The target is a LuxR family transcriptional regulator.

Target sequence: MYKLAITDDHEIFLRGLEKLLAAASDLEVAGSFVDGHSLLRSLPDLSIDVLLLDIQLPDFHPEELLMEIRKLRSELPILYLTMFRGTRILRRLEKHQIQGYILKDAAIEELKQAIERVARGESYFSPEIYLEEVGPGPNTVTTPQNKLPELLSPREYEILKMVCQEYSSSEIGEKLFLSKGTVDTHRRNILVKLGVNNTVGMVKFALQNGILHEED

Starting minibinder sequence: SDDEDRIIRRDGRIMRRVQRQHGPRIRRVFDRFDNGEISAAEFERLFRRVLRDIYADYLAAKAAADAAAQ

All structures and effects on binding described here come from a structure prediction model, not from laboratory measurement.

What happens in the first trial, with the starting design as the reference, when binder Leu51 is mutated to Trp? This leucine in the second helix rests against the target's Phe13, Met83, Lys104 and Asp105.

Prediction: The mutant is less likely to bind, by the model, and is set aside. Trp51 still meets target Phe13 and Met83 but loses Lys104 and Asp105. Binder Tyr55 gains a hydrogen bond to the backbone of target Arg85, while binder Arg48 parts from target Ala106. The bulky indole probably fits this spot less well than leucine and disturbs its neighbours.

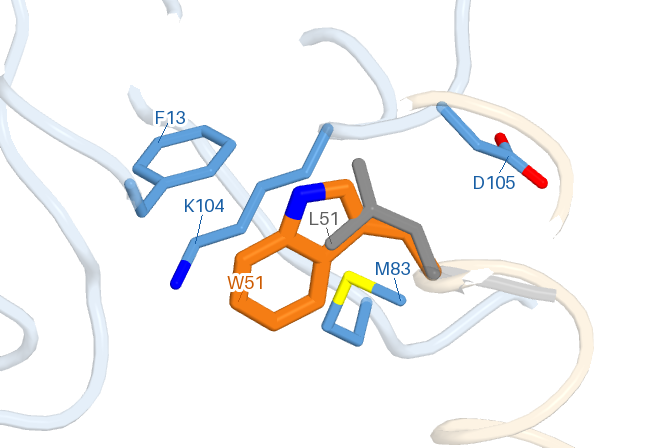
Leu51 to Trp, with the old side chain in gray, the new one in orange, and target Phe13, Met83, Lys104 and Asp105 in blue. These views use one predicted model apiece and draw its polar contacts as dashes; some don't hold up in repeat predictions, and the text doesn't count them.

What does Ala60 to Val do? This binder alanine lies late in the second helix and has no lasting contact with the target.

Prediction: The mutation is expected to help, and this design becomes the reference. Val60 makes no lasting contact either, so the interface does not explain the gain.

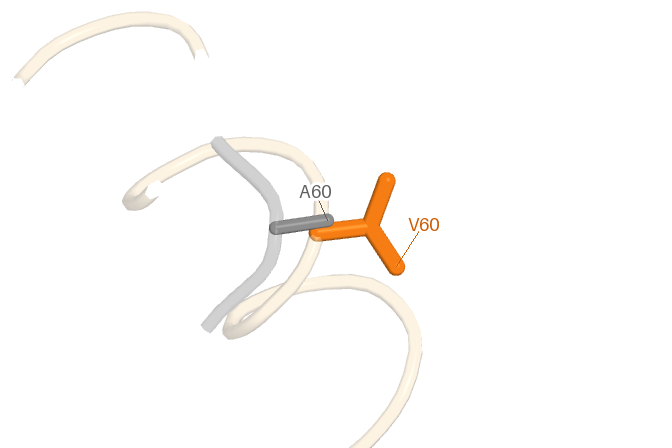
Ala60 to Val, with no target residue near enough to draw.

How does the binder fare with Glu44 to Asp? From the second helix, the glutamate touches target Ile108 and hydrogen bonds to its backbone.

Prediction: Predicted binding is reduced, and the reference stands. Asp44 touches target Leu20 and Ile108 without making that hydrogen bond, and binder Arg48 loses its bond to the backbone of target Asp105. Losing these polar links may account for the decline in this design.

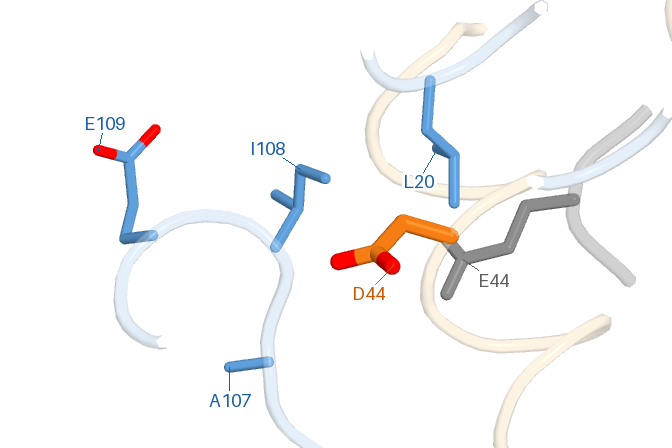
Glu44 to Asp beside target Leu20, Ala107, Ile108 and Glu109.

What if the binder takes both Gly12 to Thr and Phe47 to Val? Gly12, in the first helix, grazes target Gln56 and Phe84, while Phe47, in the second, sits against target Phe13.

Prediction: The pair is expected to hurt and is not kept. Thr12 leans on target Gln56, but binder Ile8 loses its backbone hydrogen bond with that residue, and Val47 falls out of contact with the target. Either crowding near Gln56 or the missing aromatic ring could be responsible.

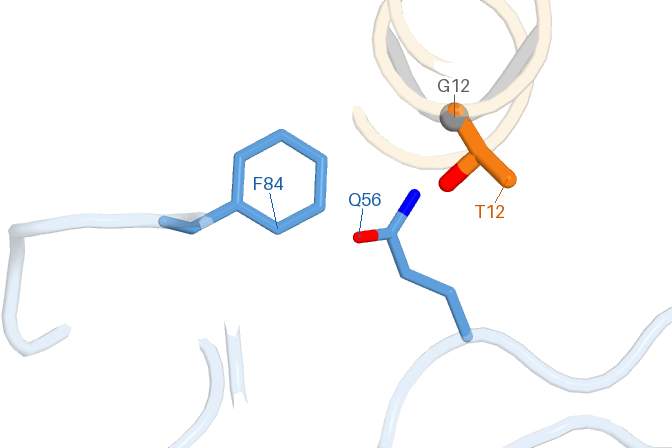
Gly12 to Thr near target Gln56 and Phe84, with the old binder overlaid on the new pose.

What comes of Arg9 to His with Arg16 to Val, both in the binder's first helix? Arg9 only brushes target His61, whereas Arg16 lies against target Asp9 and Pro58.

Prediction: By the model, this design is less likely to bind, so both arginines stay. Neither new residue engages the target. The salt bridge from binder Glu4 to target Arg92 also goes, as does the contact of binder Ile54 with target Met83. Valine's short reach and poor fit to helices may contribute, but the trial does not separate the mutations.

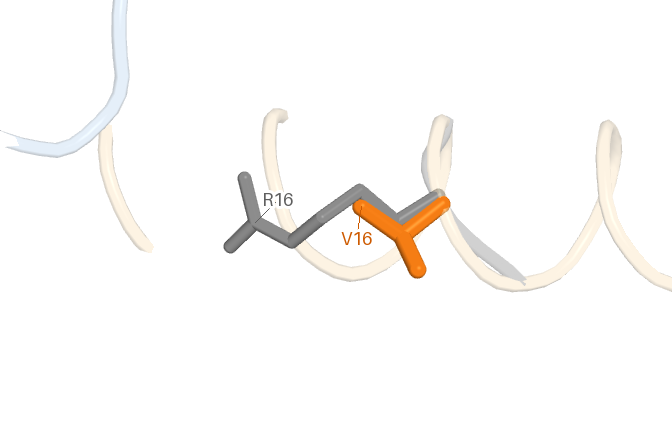
Arg16 to Val, with the old binder overlaid on the new pose and no target residue near enough to draw.

How does Phe43 to Leu affect the binder? This ring in the second helix covers Gly16, Lys19 and Leu20 on a target helix.

Prediction: Predicted binding is about the same, and the reference keeps Phe43. Leu43 holds on to target Lys19 and Leu20 but not Gly16, and binder Arg52 gains a salt bridge to target Asp105. A smaller hydrophobic side chain seems able to do much of the ring's work.

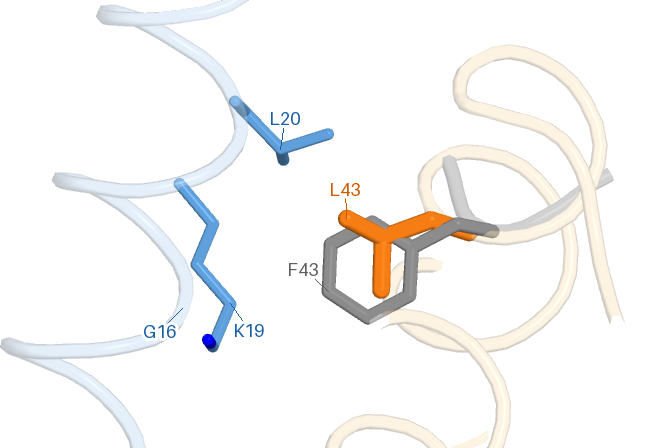
Phe43 to Leu beside target Gly16, Lys19 and Leu20.

What follows when binder Glu4 to Asn is paired with Arg48 to Gln? Glu4, early in the first helix, forms salt bridges with target Arg88 and Arg92. Arg48, in the second, runs along target Asp105, Ala106 and Ala107 and hydrogen bonds to the Asp105 backbone.

Prediction: These mutations are expected to hurt and are dropped. Asn4 offers only a hydrogen bond to target Arg88, and Gln48 only a bond to the backbone of target Ala106. The neutral amides give up both charge pairing and close packing, and either loss could matter.

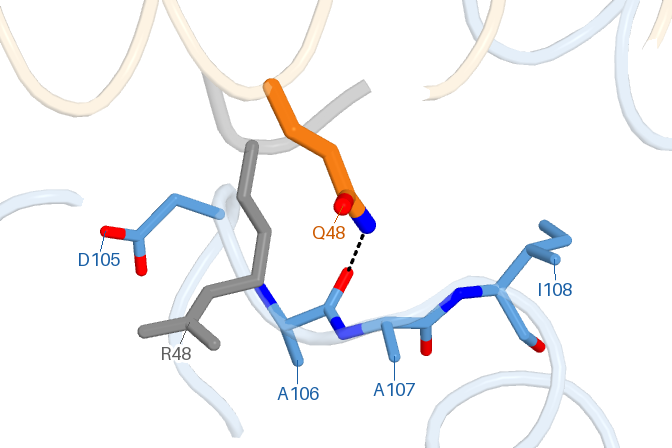
Arg48 to Gln beside target Asp105, Ala106, Ala107 and Ile108.

And what of binder Arg48 to His on its own? The arginine again starts out along target Asp105 to Ala107, bonded to the Asp105 backbone.

Prediction: The model finds this variant less likely to bind, and Arg48 remains. His48 hydrogen bonds to the backbones of target Asp105 and Ala106 but nestles only against Asp105, and binder Ile8 loses its backbone bond with target Gln56. This suggests that arginine's long reach across the loop is worth more than an added hydrogen bond.

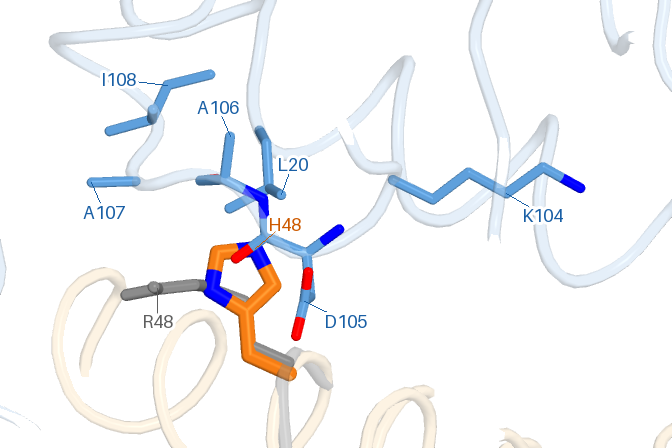
Arg48 to His near target Leu20 and Lys104 through Ile108, with the old binder overlaid on the new pose.

What is the effect of Gly12 to Pro? This glycine in the binder's first helix makes only glancing contact with target Gln56 and Phe84.

Prediction: Predicted binding is reduced, so the glycine is retained. Pro12 has no stable contact with the target, and the binder shifts. Binder Ile7 replaces Ile8 against target Ile89, and binder Met15 leaves target Met83 and Phe84. Proline lacks the backbone hydrogen that helices bond through, so it plausibly distorts this stretch.

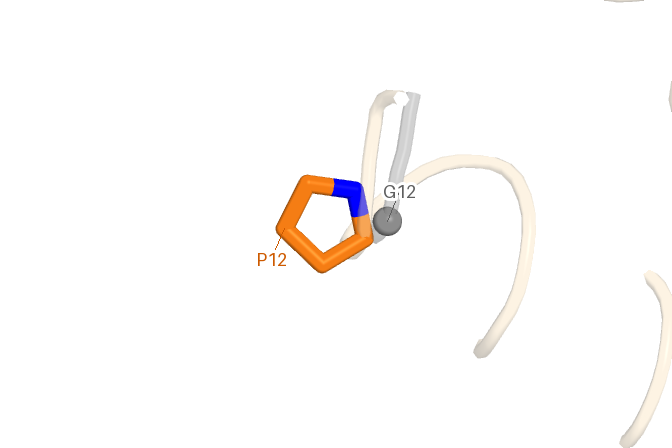
Gly12 to Pro, with the old binder overlaid on the new pose and no target residue near enough to draw.

How do binder Arg16 to Trp and Arg52 to His perform together? Arg16, in the first helix, touches target Asp9 and Pro58, and Arg52, in the second, touches target Asp105.

Prediction: Together they are expected to hurt, and neither is adopted. Trp16 turns to target His10, and His52 only skims target Asp105. New hydrogen bonds join binder Gln19 to target His10 and binder Arg48 to the backbone of target Ala106. These apparently fail to offset the removal of positive side chains near the target's aspartates, though each mutation's share is unknown.

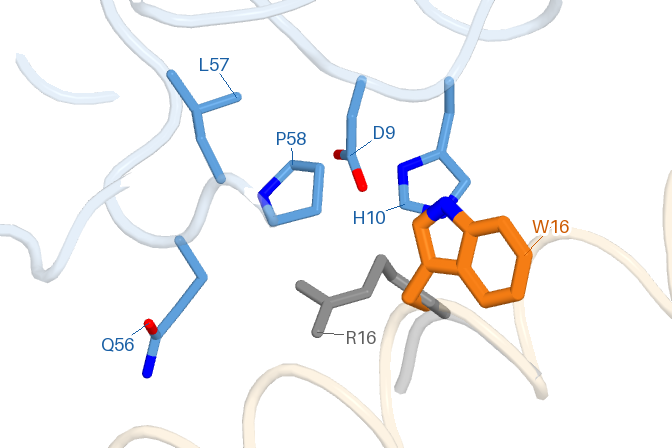
Arg16 to Trp among target Asp9, His10, Gln56, Leu57 and Pro58.

What if binder Ile26 to Phe accompanies Glu44 to Asp? Ile26, in the first helix, meets target Ile12, while Glu44 touches target Ile108 and bonds to its backbone.

Prediction: Predicted binding is improved, and both mutations enter the reference. Phe26 spans target His10 as well as Ile12. Asp44 touches target Leu20 and Ile108 and this time keeps the backbone hydrogen bond. Some contacts lapse, including the bond from binder Arg48 to the backbone of target Asp105. Since Asp44 alone is expected to hurt, the broader reach of Phe26 is the likelier source of the gain, perhaps in concert with the aspartate.

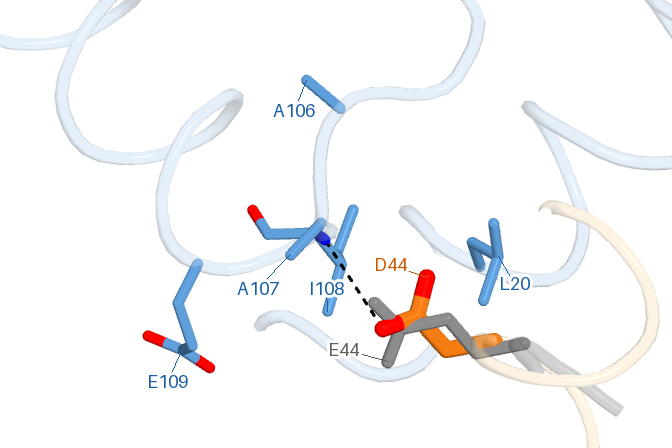
Glu44 to Asp beside target Leu20 and Ala106 through Glu109.

What do Arg9 to Glu and His22 to Phe do in combination? In the reference, neither of these residues in the binder's first helix is in sustained contact with the target.

Prediction: The result is more likely to bind, by the model, and becomes the reference. Glu9 and Phe22 also stay off the target. Elsewhere, binder Phe47 reaches target Leu17, and binder Glu4 loses its salt bridge to target Arg92. The effect may be indirect, and the contacts do not reveal which mutation matters.

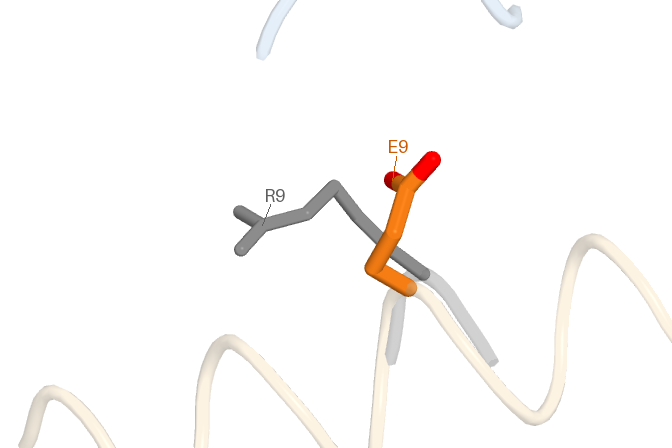
Arg9 to Glu, with no target residue near enough to draw.

How does the design respond to Phe33 to Gln? This ring, late in the binder's first helix, rests on target Ala23.

Prediction: The mutation is expected to hurt and is left behind. Gln33 touches target Lys19 instead, the binder moves, and its Phe47 trades target Leu17 for Leu20. The hydrophobic ring probably helps seat the binder in a way that a flexible, polar side chain does not.

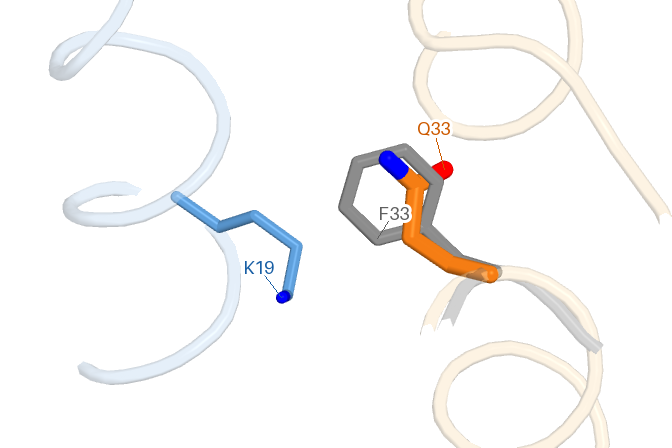
Phe33 to Gln near target Lys19, with the old binder overlaid on the new pose.

What happens with binder Ile8 to Lys plus Arg48 to Val? Ile8, in the first helix, makes a backbone hydrogen bond with target Gln56, and Arg48 lies along target Asp105 to Ala107.

Prediction: Predicted binding is greatly reduced, and the reference holds. Lys8 touches target Arg88, bringing its positive charge close to both Arg88 and Arg92, while Val48 reaches only target Asp105. The binder shifts, its Asp5 losing a salt bridge to target Arg92 and its Asp44 the bond to the backbone of target Ile108. Charge repulsion and poorer coverage of the loop are both plausible causes.

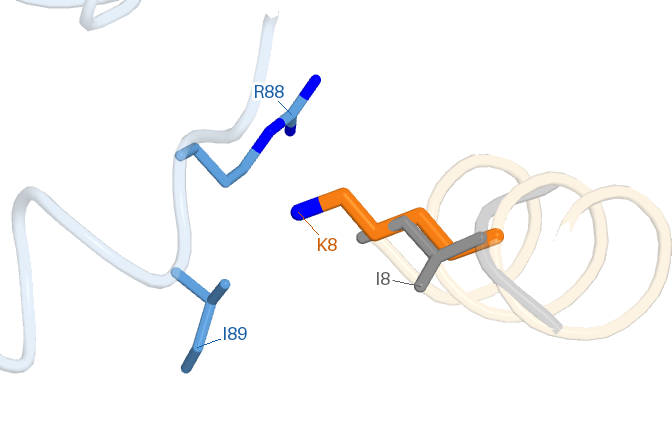
Ile8 to Lys near target Arg88 and Ile89, with the old binder overlaid on the new pose.

Where do Gln19 to Arg and Tyr55 to Asn leave the binder? Gln19, in the first helix, touches target His10, and Tyr55, in the second, lies over target Met83 and Arg85.

Prediction: The model sees little difference in the likelihood of binding, and neither mutation is carried forward. Arg19 keeps the contact with target His10 and adds a salt bridge to target Asp9, but approaches the target's positive Lys104. Asn55 hardly reaches target Met83 and Arg85, while binder Glu4 regains its bridge to target Arg92. Gains and losses may roughly cancel.

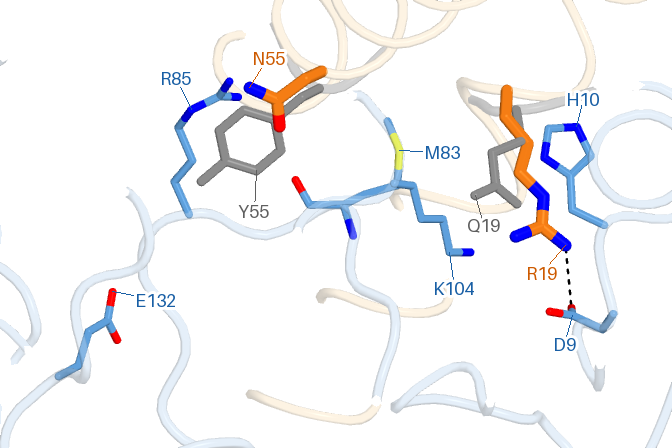
Tyr55 to Asn and Gln19 to Arg, with target Asp9, His10, Met83, Arg85, Lys104 and Glu132.

What results from Asp34 to Trp? This aspartate, late in the binder's first helix, forms a salt bridge with target Lys19.

Prediction: The mutant is far less likely to bind, by the model, so Asp34 stays. Trp34 lies against target Lys19 but cannot pair with its charge. The binder repositions and, despite new contacts near its amino terminus, its Phe30, Phe43 and Phe47 lose target Ile12, Lys19 and Leu17, respectively. The lost bridge, the added bulk or both probably unseat this aromatic cluster.

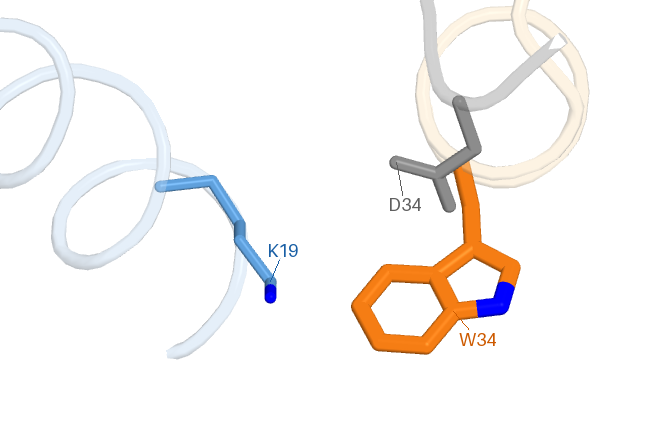
Asp34 to Trp beside target Lys19.

What about binder Glu4 to Asp alongside Tyr55 to Asn? In the reference, Glu4 touches target Arg88, and Tyr55 covers target Met83 and Arg85.

Prediction: Predicted binding is essentially unchanged, and the reference is retained. Asp4 forms a salt bridge with target Arg88, and Asn55 hydrogen bonds to target Arg85 and the Met83 backbone. Binder Ile7 and Ala56 pick up target Arg88 and Leu207, respectively, but binder Asp11 nears the like charge of target Glu166. The new contacts may simply make up for the lost ring.

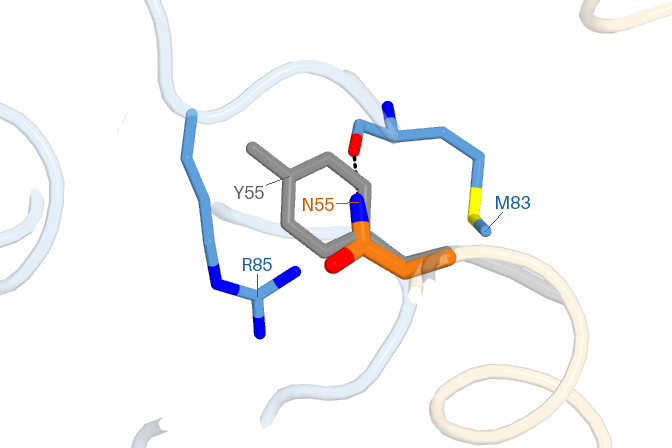
Tyr55 to Asn near target Met83 and Arg85, with the old binder overlaid on the new pose.

Which design comes out best overall?

It is the reference carrying Arg9 to Glu, His22 to Phe, Ile26 to Phe, Glu44 to Asp and Ala60 to Val. By the model it is far more likely to bind than the starting design, and its interface is predicted with confidence.

Final sequence: SDDEDRIIERDGRIMRRVQRQFGPRFRRVFDRFDNGEISAAEFDRLFRRVLRDIYADYLVAKAAADAAAQ

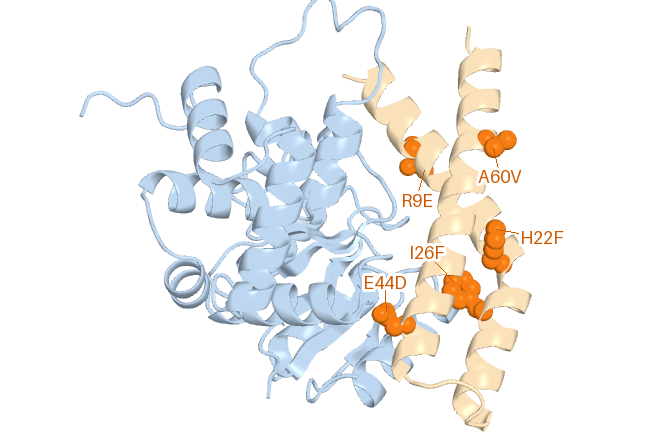
The whole final complex, with the target in pale blue, the binder in pale orange and the side chains that differ from the start as orange spheres.

What does this target want from a binder?

The predictions favor a hydrophobic face, built from binder Phe26, Phe30, Phe33, Phe43 and Phe47, against the target's stretch from His10 to Ala23. Leucine is tolerated at binder position 43, and the acidic Asp34 pairs with target Lys19 alongside this face. Binder Met15, Leu51, Ile54 and Tyr58 cover the target's Met83 and Phe84 patch, while Tyr55 can give way to asparagine in the combinations tried.

Along the target's loop from Asp105 to Ala107, the predictions favor a long arginine at binder position 48, with an acid at 44 that keeps its hydrogen bond to the backbone of target Ile108. Acids at binder positions 4 and 5 suit target Arg88 and Arg92. Positions off the interface can also help, for reasons the contacts leave open.

In the binder, the predictions argue against tryptophan at 34 or 51, glutamine at 33, histidine at 48 and proline at 12. Less certainly, since these come from paired mutations, they also discourage a positive charge at 8, a small side chain at 47 and the replacement of Arg16.